# A two-helix minibinder against a ubiquinone-binding protein

The surface this binder covers is largely hydrophobic, formed by helices, strands and loops of a ubiquinone-binding protein from a Chromatiales bacterium. All structures and changes in binding described here come from computer prediction, not from laboratory measurement.

Target sequence: MRVVNRNALVPYSAEAMYRLVDNVESYPEFLPWCAAAELISRDTDELVAGLTIGYGALNSQFTTRNKLKPPEQMTMELLDGPFSSLEGVWSFGQVGEQGCEVKLHVEFEFSSAVQDALFGGTFELICNELIDAFIRRAHDLYG

Starting binder: SFLSREEFRREILERYERLERRLEEKIEEYRREGGDEDEEELRSVARFMLAFYAYMSAALASSQ

Predicted complex (target, then binder):
């Protein structure tokens, strides 16, 4: 089991930051890859989606279960793929009237020890790159 | 000011390419050292990791 924990303090509200990750159905036309989300089921606090990505010869599909507690928390659990488990938790703690502590907690385990040894560090890097991109995007939109 | 939408997207693509190269290097090094795991299985895992990055970063790029 590998764990990635990252946190940042930003001068934007928890609601504003939650809105950035609440984007399951987005499809950006301007990137070179095709991305799609298909809603499989939805309840008041749970969303299951099939996600598809295509880019040249790359063609992947995966299913997520998302638990929604706006504006405080969003959990994403991967239901398929090469991992024994993959779960991410976004947490947004309001700080004062205009600030937020953003936390990302990711737990993952590869299906084999060879895969973990070979790719585990790179997947930790991917998780770090995504939170950095998320924080950068918040500054672009709200700053 | 902060990065424009175009600059943000360019950075995402550059990071994707760096991740792709890193994954290729790890698979090649594994093979060079005599690793006997199924190469297609390893490449399938690498493709999934790249797809995960591409999907998650695309959602960020589409934000208003």
């Amino acid at each position: 089991m590998r764990v990635v924990n990252r946190n940042a303090l930003v001068p934007y509200s928890a609601e504003a930051m939650y809105r950035l990750v609440d984007n399951v159905e987005s499809y950006p036309e301007f990137l070179p890859w095709c991305a799609a989300a298909e809603l499989i089921s939805r309840d008041t606090d749970e969303l299951v989606a099939g996600l598809t990505i295509g880019y040249g010869a790359l063609n992947s599909q995966f299913t997520t279960r998302n638990k929604l507690k706006p504006p405080e928390q969003m959990t994403m659990e991967l239901l398929d793929g090469p991992f024994s488990s993959l779960e991410g938790v976004w947490s947004f703690g309001q700080v004062g009237e205009q600030g937020c502590e953003v936390k990302l907690h990711v737990e993952f385990e590869f299906s084999s020890a060879v895969q973990d040894a070979l790719f585990g560090g790179t997947f930790e890097l991917i998780c770090n790159e995504l939170i950095d991109a998320f924080i950068r995007r918040a500054h672009d939109l709200y700053g | 000011s902060f990065l424009s939408r175009e600059e943000f997207r360019r950075e995402i693509l550059e990071r994707y390419e760096r991740l792709e190269r890193r994954l290729e290097e790890k698979i090649e090094e594994y093979r060079r050292e005599g690793g006997d795991e199924d190469e297609e299985e390893l490449r399938s895992v690498a493709r999934f990791m790249l797809a995960f990055y591409a999907y998650m970063s695309a959602a960020l790029a589409s934000s208003q």

Each step makes substitutions in the parent sequence, meaning the best design so far, and is compared with it.

## Contacts from the two helices

Step 1 is I27K. The binder's Ile27, in helix 1, rests against target Phe119. Does this variant hold on to the target more tightly?

Prediction: Seemingly not; its grip loosens sharply, and no reliable pose emerges. A charged lysine is probably a poor partner for the phenylalanine ring.

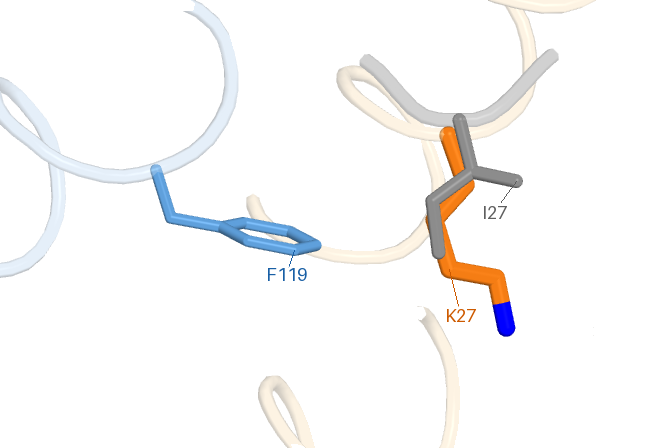
I27K beside target Phe119, with the old side chain in gray, the new one in orange and target residues in blue. In every panel, a dashed line is a polar contact in that particular model; a bond that most other predictions lack is treated as absent in the text.

Step 2 is E11R+I27L+R47K+Y53L. The binder's Glu11 forms a salt bridge with target Arg136, while Ile27 touches Phe119, Arg47 touches Leu58, and Tyr53 touches Ile126 and Leu130. What happens to complex formation?

Prediction: It is strongly disfavoured, and the binder's placement is uncertain. Arginine at 11 could repel Arg136, and leucine at 53 offers less surface, but neither effect is isolated.

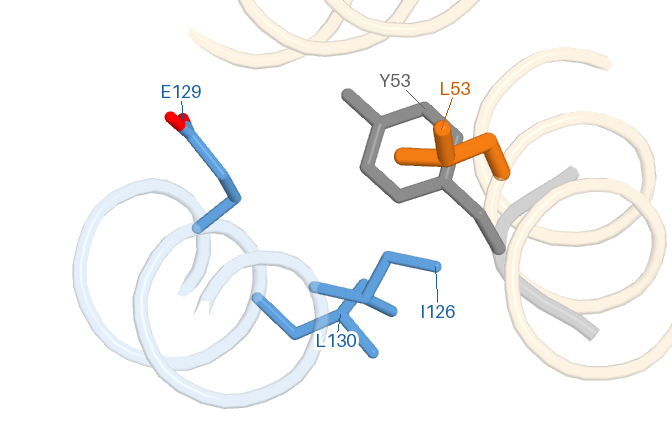
Y53L near target Ile126, Glu129 and Leu130, with the variant laid onto the parent's pose.

Step 3 is L23A+L42D+A51F+A54E. The binder's Leu23 meets target Phe119 and Thr122, and Leu42 meets Leu118 and Phe119. Ala51 touches Ile53 and Leu58; Ala54 touches Ile53 and Trp33, with a backbone hydrogen bond to the latter. Is this set beneficial for engaging the target?

Prediction: No, it is highly detrimental, leaving no dependable pose. Shrinking one leucine and charging the other plausibly undoes the packing around Phe119, though the larger side chains at 51 and 54 may contribute.

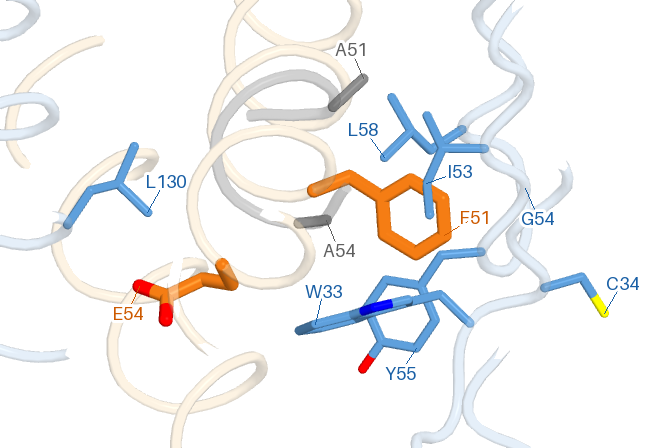
A51F+A54E near target Trp33, Ile53 and Leu58, with the variant overlaid on the parent's pose.

## The end of helix 2 and nearby loops

Step 4 is A59R. The binder's Ala59, late in helix 2, only grazes target Asn23 and Ser26. Does the variant grip more tightly?

Prediction: Seemingly yes. Arg59 hydrogen-bonds to the backbone of target Val21 and lies against Val24. The binder's Ala58 also gains contact with Tyr27, and Ser63 with Leu20. The long side chain probably anchors this end by reaching a backbone group that alanine cannot. A59R joins the parent sequence.

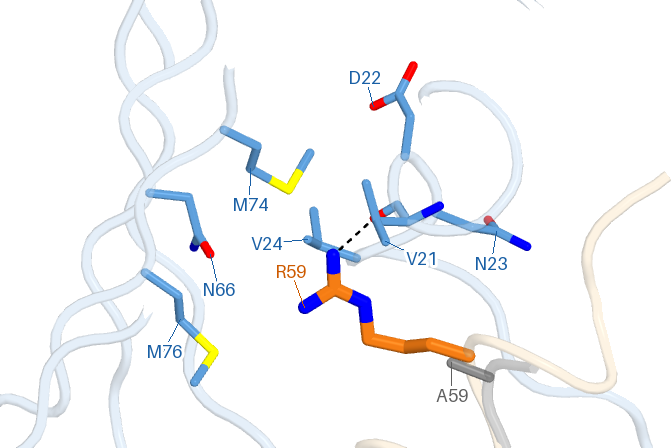
A59R near target Val21, Asn23 and Val24.

Step 5 is I27S+A54Q+A58E+R59Q. The binder's Ile27 touches target Phe119, Ala54 touches Trp33 and Ile53, Ala58 touches Tyr27 and Pro28, and Arg59 holds Val21 and Val24. How does complex formation respond?

Prediction: It is heavily disfavoured, with no trustworthy pose. Polar groups replace several nonpolar contacts as the arginine anchor goes, and any of these changes could matter.

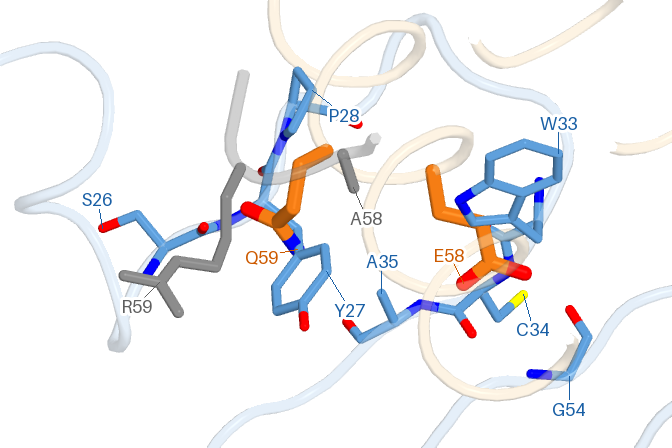
R59Q+A58E near target Tyr27, Pro28 and Trp33, with the variant placed on the parent's pose.

Step 6 is R9Q+I12R+Y30R+R59E. The binder's Arg9 touches target Phe30 and Leu31, bonding to the Phe30 backbone, and Arg59 bonds to the Val21 backbone. Ile12 meets Trp33, and Tyr30 meets Val114 and Leu118. Can these substitutions be regarded as beneficial?

Prediction: No, they are very detrimental, and the model cannot place the binder with confidence. Glutamate cannot donate arginine's hydrogen bond, and charges arrive at hydrophobic contacts; the damage may be shared.

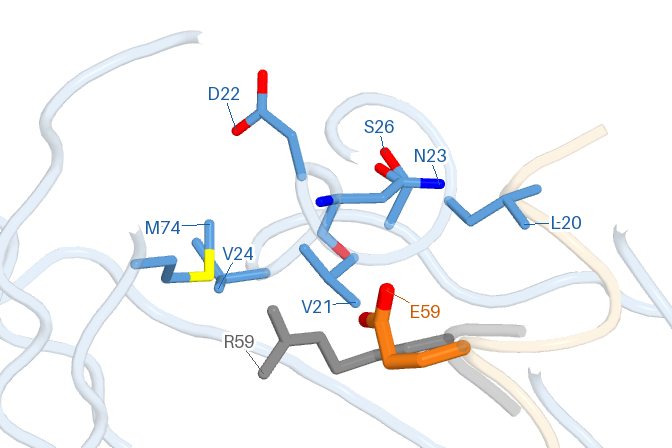
R59E near target Val21, Asp22 and Val24, with the variant laid onto the parent's pose.

Step 7 is A58S. The binder's Ala58 sits against target Tyr27 and Pro28. Does serine give a tighter hold?

Prediction: Seemingly not; the grip stays similar. Ser58 keeps Pro28, loses Tyr27 and hydrogen-bonds to Trp33, so gain and loss may cancel. The parent sequence keeps alanine.

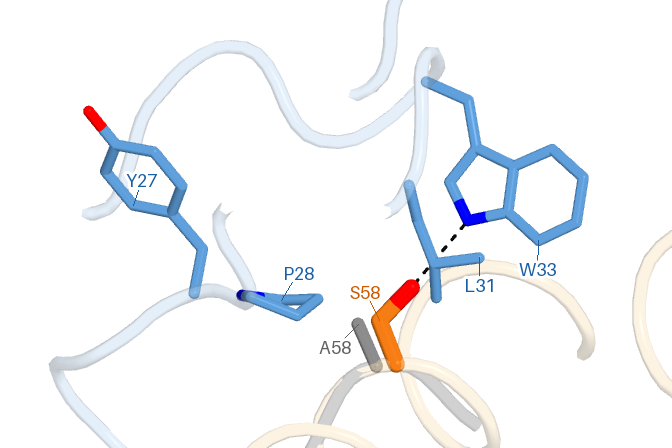
A58S among target Tyr27, Pro28, Leu31 and Trp33.

## Along the length of the binder

Step 8 is F8Q+R9L+K26I+L60M. The binder's Phe8 touches target Ala133 and Arg137, Arg9 holds Phe30 and Leu31, and Lys26 touches Leu118. Leu60 meets Ala133 and Phe134, its backbone bonding to Arg137. What is the effect on complex formation?

Prediction: It is essentially unaffected, and the set is not kept. Gln8 makes little contact and Leu9 lacks the hydrogen bond, but Ile26 adds Phe119 and Met60 adds Leu130. The extra hydrophobic packing may offset the losses.

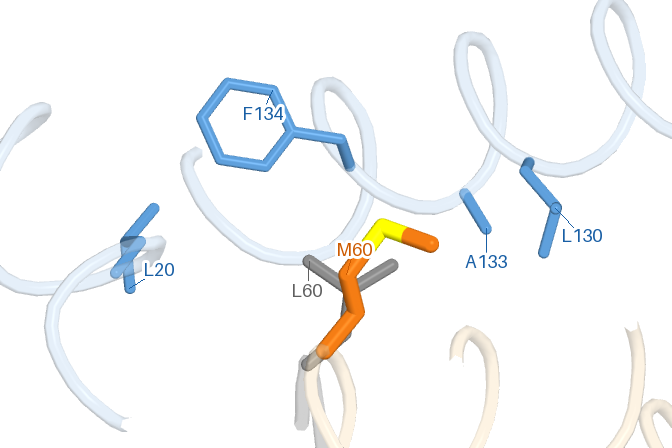
L60M near target Leu20, Leu130, Ala133 and Phe134.

Step 9 is Y53K+M56Q+S63G+Q64N. The binder's Tyr53 covers target Ile126 and Leu130, and Met56 reaches Met76, Trp90 and Leu130. In the tail, Ser63 hydrogen-bonds with Leu20 and Arg137, and Gln64 brushes Leu141 and Tyr142. Does this set benefit engagement?

Prediction: No, it is severely detrimental. The pose shifts, Gln56 only skims the target, and the other new residues make no lasting contact. Polar side chains at 53 and 56 likely suit the hydrophobic surface poorly, although the tail changes too.

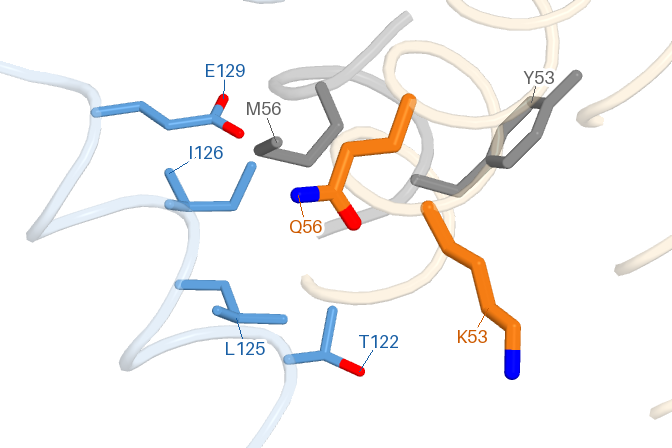
M56Q+Y53K near target Thr122, Leu125, Ile126 and Glu129, with the old binder laid onto the new pose.

Step 10 is K26I+Y53F+R59V+L60A. The binder's Lys26 touches target Leu118, Tyr53 touches Ile126 and Leu130, Arg59 holds Val21 and Val24, and Leu60 holds Ala133, Phe134 and Arg137. Is the target held more tightly?

Prediction: Seemingly not; the grip is much looser. Ile26 adds Phe119 and Phe53 keeps tyrosine's partners. Val59 touches Val21 and Tyr27 without a hydrogen bond, and Ala60 retains only Phe134. Weaker anchoring at 59 and 60 is a plausible cause.

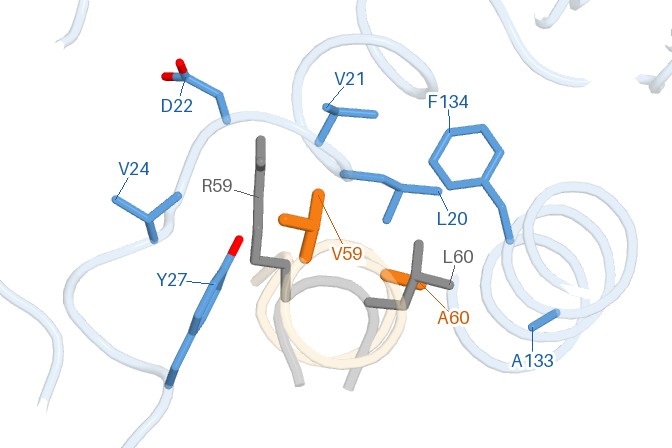
R59V+L60A near target Val21, Tyr27, Ala133 and Phe134.

Step 11 is I12Q+I27V+A54D+S63A. The binder's Ile12 touches target Trp33, Ile27 touches Phe119, Ala54 touches Trp33 and Ile53, and Ser63 hydrogen-bonds with Leu20 and Arg137. How does complex formation fare?

Prediction: It is favoured. Val27 still meets Phe119, Asp54 meets Trp33, and Ala63 keeps the backbone bond to Arg137, while Gln12 just brushes Ala133. Elsewhere, the binder's Phe2 gains Asp140, Ala51 gains Ile53 and Ala58 gains Leu31, but other contacts disappear. These shifts do not clearly explain the gain or single out a substitution. All four enter the parent sequence.

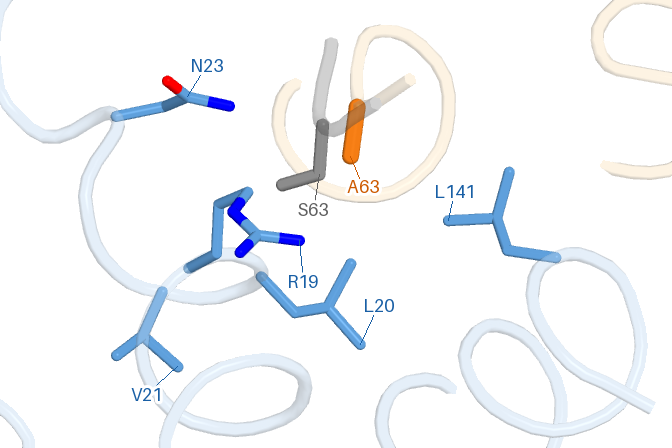
S63A near target Leu20, Val21 and Leu141.

Step 12 is S44G. The binder's Ser44, in helix 2, has no persistent contact with the target. Can glycine be regarded as beneficial here?

Prediction: No, it is inconsequential. Gly44 makes no steady contact either, so the position probably contributes little to the interface. Serine stays.

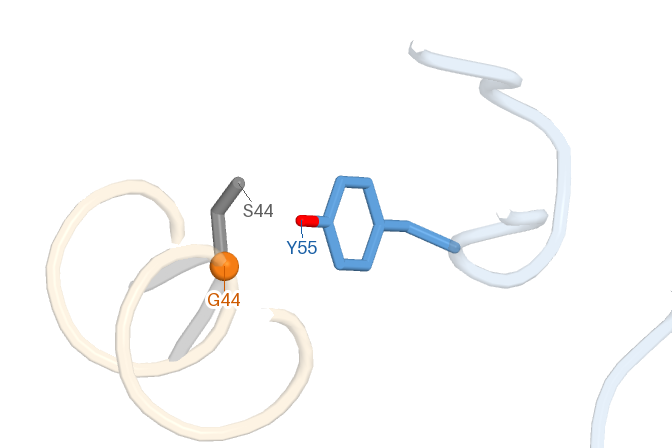
S44G with target Tyr55.

## The aromatic core and its rim

Step 13 is F2L+K26Q+F48K+F52H. The binder's Phe2 lies on target His139, Asp140 and Gly143, and Lys26 on Leu118. Phe48 meets Phe62, Gly81 and Pro82, while Phe52 sits among Phe62, Leu86, Phe123 and Leu130. Does the variant hold on more tightly?

Prediction: Seemingly not; its grip weakens greatly, and no convincing pose is found. Burying lysine and histidine in this hydrophobic core is the likeliest cost, though neither is tested alone.

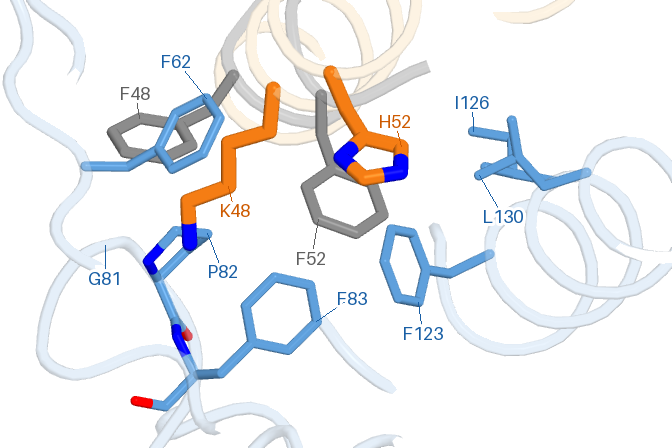
F52H+F48K near target Phe62, Pro82, Phe123 and Leu130, with the variant overlaid on the parent's pose.

Step 14 is Y55I. The binder's Tyr55 hydrogen-bonds to the backbone of target Val24 and nestles against Leu31, Leu51 and Phe62. What does the substitution do to complex formation?

Prediction: It strongly disfavours it. Ile55 keeps Leu51 and Phe62 but loses Leu31 and the hydrogen bond. The site appears to reward a long aromatic side chain with a hydroxyl at its tip.

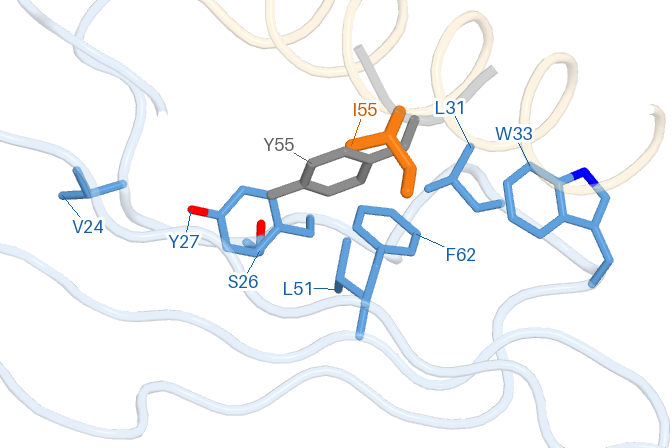
Y55I among target Val24, Leu31, Leu51 and Phe62.

Step 15 is V27S+E40R+Y53I+Y55F. The binder's Val27 touches target Phe119, Glu40 grazes Leu58, Tyr53 covers Ile126 and Leu130, and Tyr55 bonds to Val24 from its hydrophobic site. Is this combination beneficial for engagement?

Prediction: No, it is highly detrimental, and the pose is unresolved. Phe55 lacks the hydroxyl, consistent with step 14, but a polar residue at 27 or a lost ring at 53 could also be responsible.

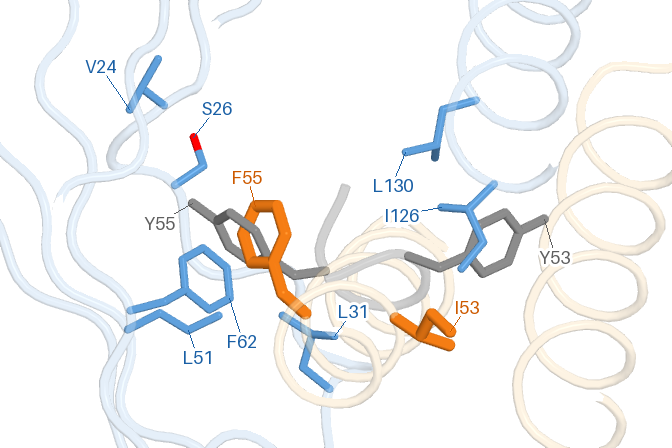
Y55F+Y53I near target Val24, Phe62, Ile126 and Leu130, with the variant placed on the parent's pose.

Step 16 is F48Y+Y53W+D54F+S57W. The binder's Phe48 meets target Phe62, Gly81 and Pro82, Tyr53 meets Ile126 and Leu130, Asp54 touches Trp33, and Ser57 skims Leu130. Is the hold tighter?

Prediction: Seemingly not; it loosens markedly. Tyr48 adds hydrogen bonds to Asp80, Trp53 keeps tyrosine's partners, Phe54 spreads onto Ile53, Tyr55 and Leu58, and Trp57 reaches Ala133. Yet the binder's Arg5 and Arg9 lose target Phe30. The added bulk may unseat the start of helix 1, so more local contact need not help.

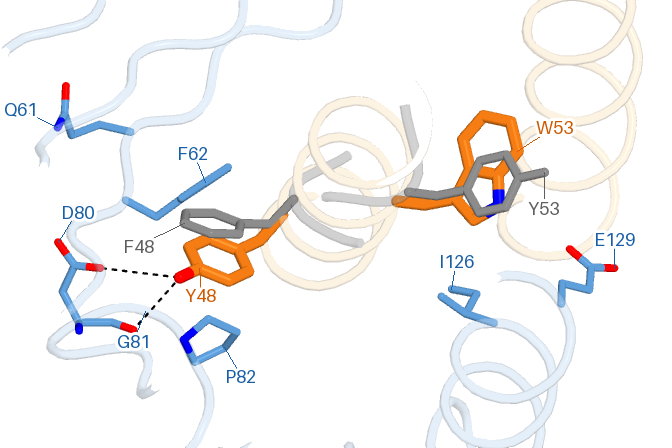
F48Y+Y53W near target Phe62, Asp80, Pro82 and Ile126.

Step 17 is K26R. The binder's Lys26, in helix 1, leans on target Leu118. How is complex formation affected?

Prediction: It is about unchanged, so lysine stays. Arg26 keeps the contact and adds a hydrogen bond to the Leu118 backbone, which may be worth little if water competes for it at this edge.

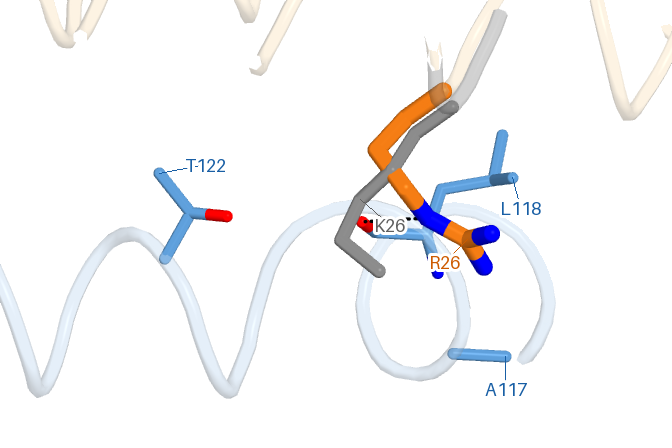
K26R beside target Ala117, Leu118 and Thr122.

## What this target wants from a binder

The best design comes from step 11 and carries I12Q+I27V+A54D+A59R+S63A. It is predicted to bind better than the starting sequence, with a confidently modelled interface.

Final binder: SFLSREEFRREQLERYERLERRLEEKVEEYRREGGDEDEEELRSVARFMLAFYDYMSARLASAQ

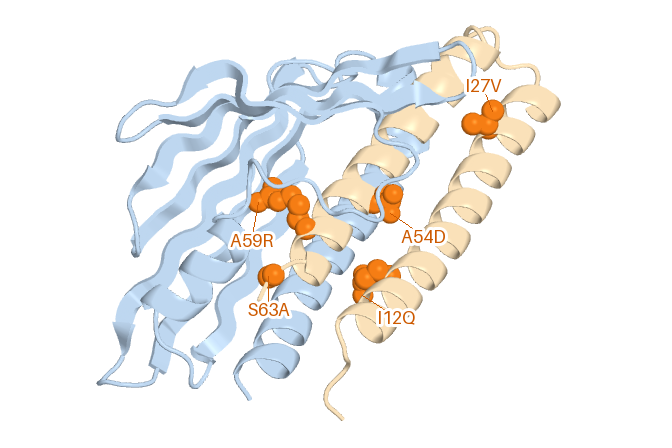
The final complex, with the target in pale blue, the binder in pale orange and side chains that differ from the start as orange spheres.

The predictions favour a hydrophobic core on helix 2, with binder Phe48, Met49, Phe52, Tyr53 and Met56 facing target residues such as Phe62, Met76, Phe123, Ile126 and Leu130. They also favour nonpolar cover for target Phe119, from binder Leu23, Leu42 and a branched residue such as valine or isoleucine at 27. Much of this evidence comes from combined substitutions.

Single substitutions support tyrosine at binder position 55 and arginine at 59, each reaching the target's backbone, at Val24 and Val21 respectively. Beside them, leucine or methionine at 60 covers Ala133 and Phe134. Positions 26, 44 and 58 tolerate the modest changes tried.

The predictions argue against charged or polar side chains in the core or at position 27, against removing the hydrogen-bonding groups at 55 and 59, and against crowding helix 2 with several larger rings at once.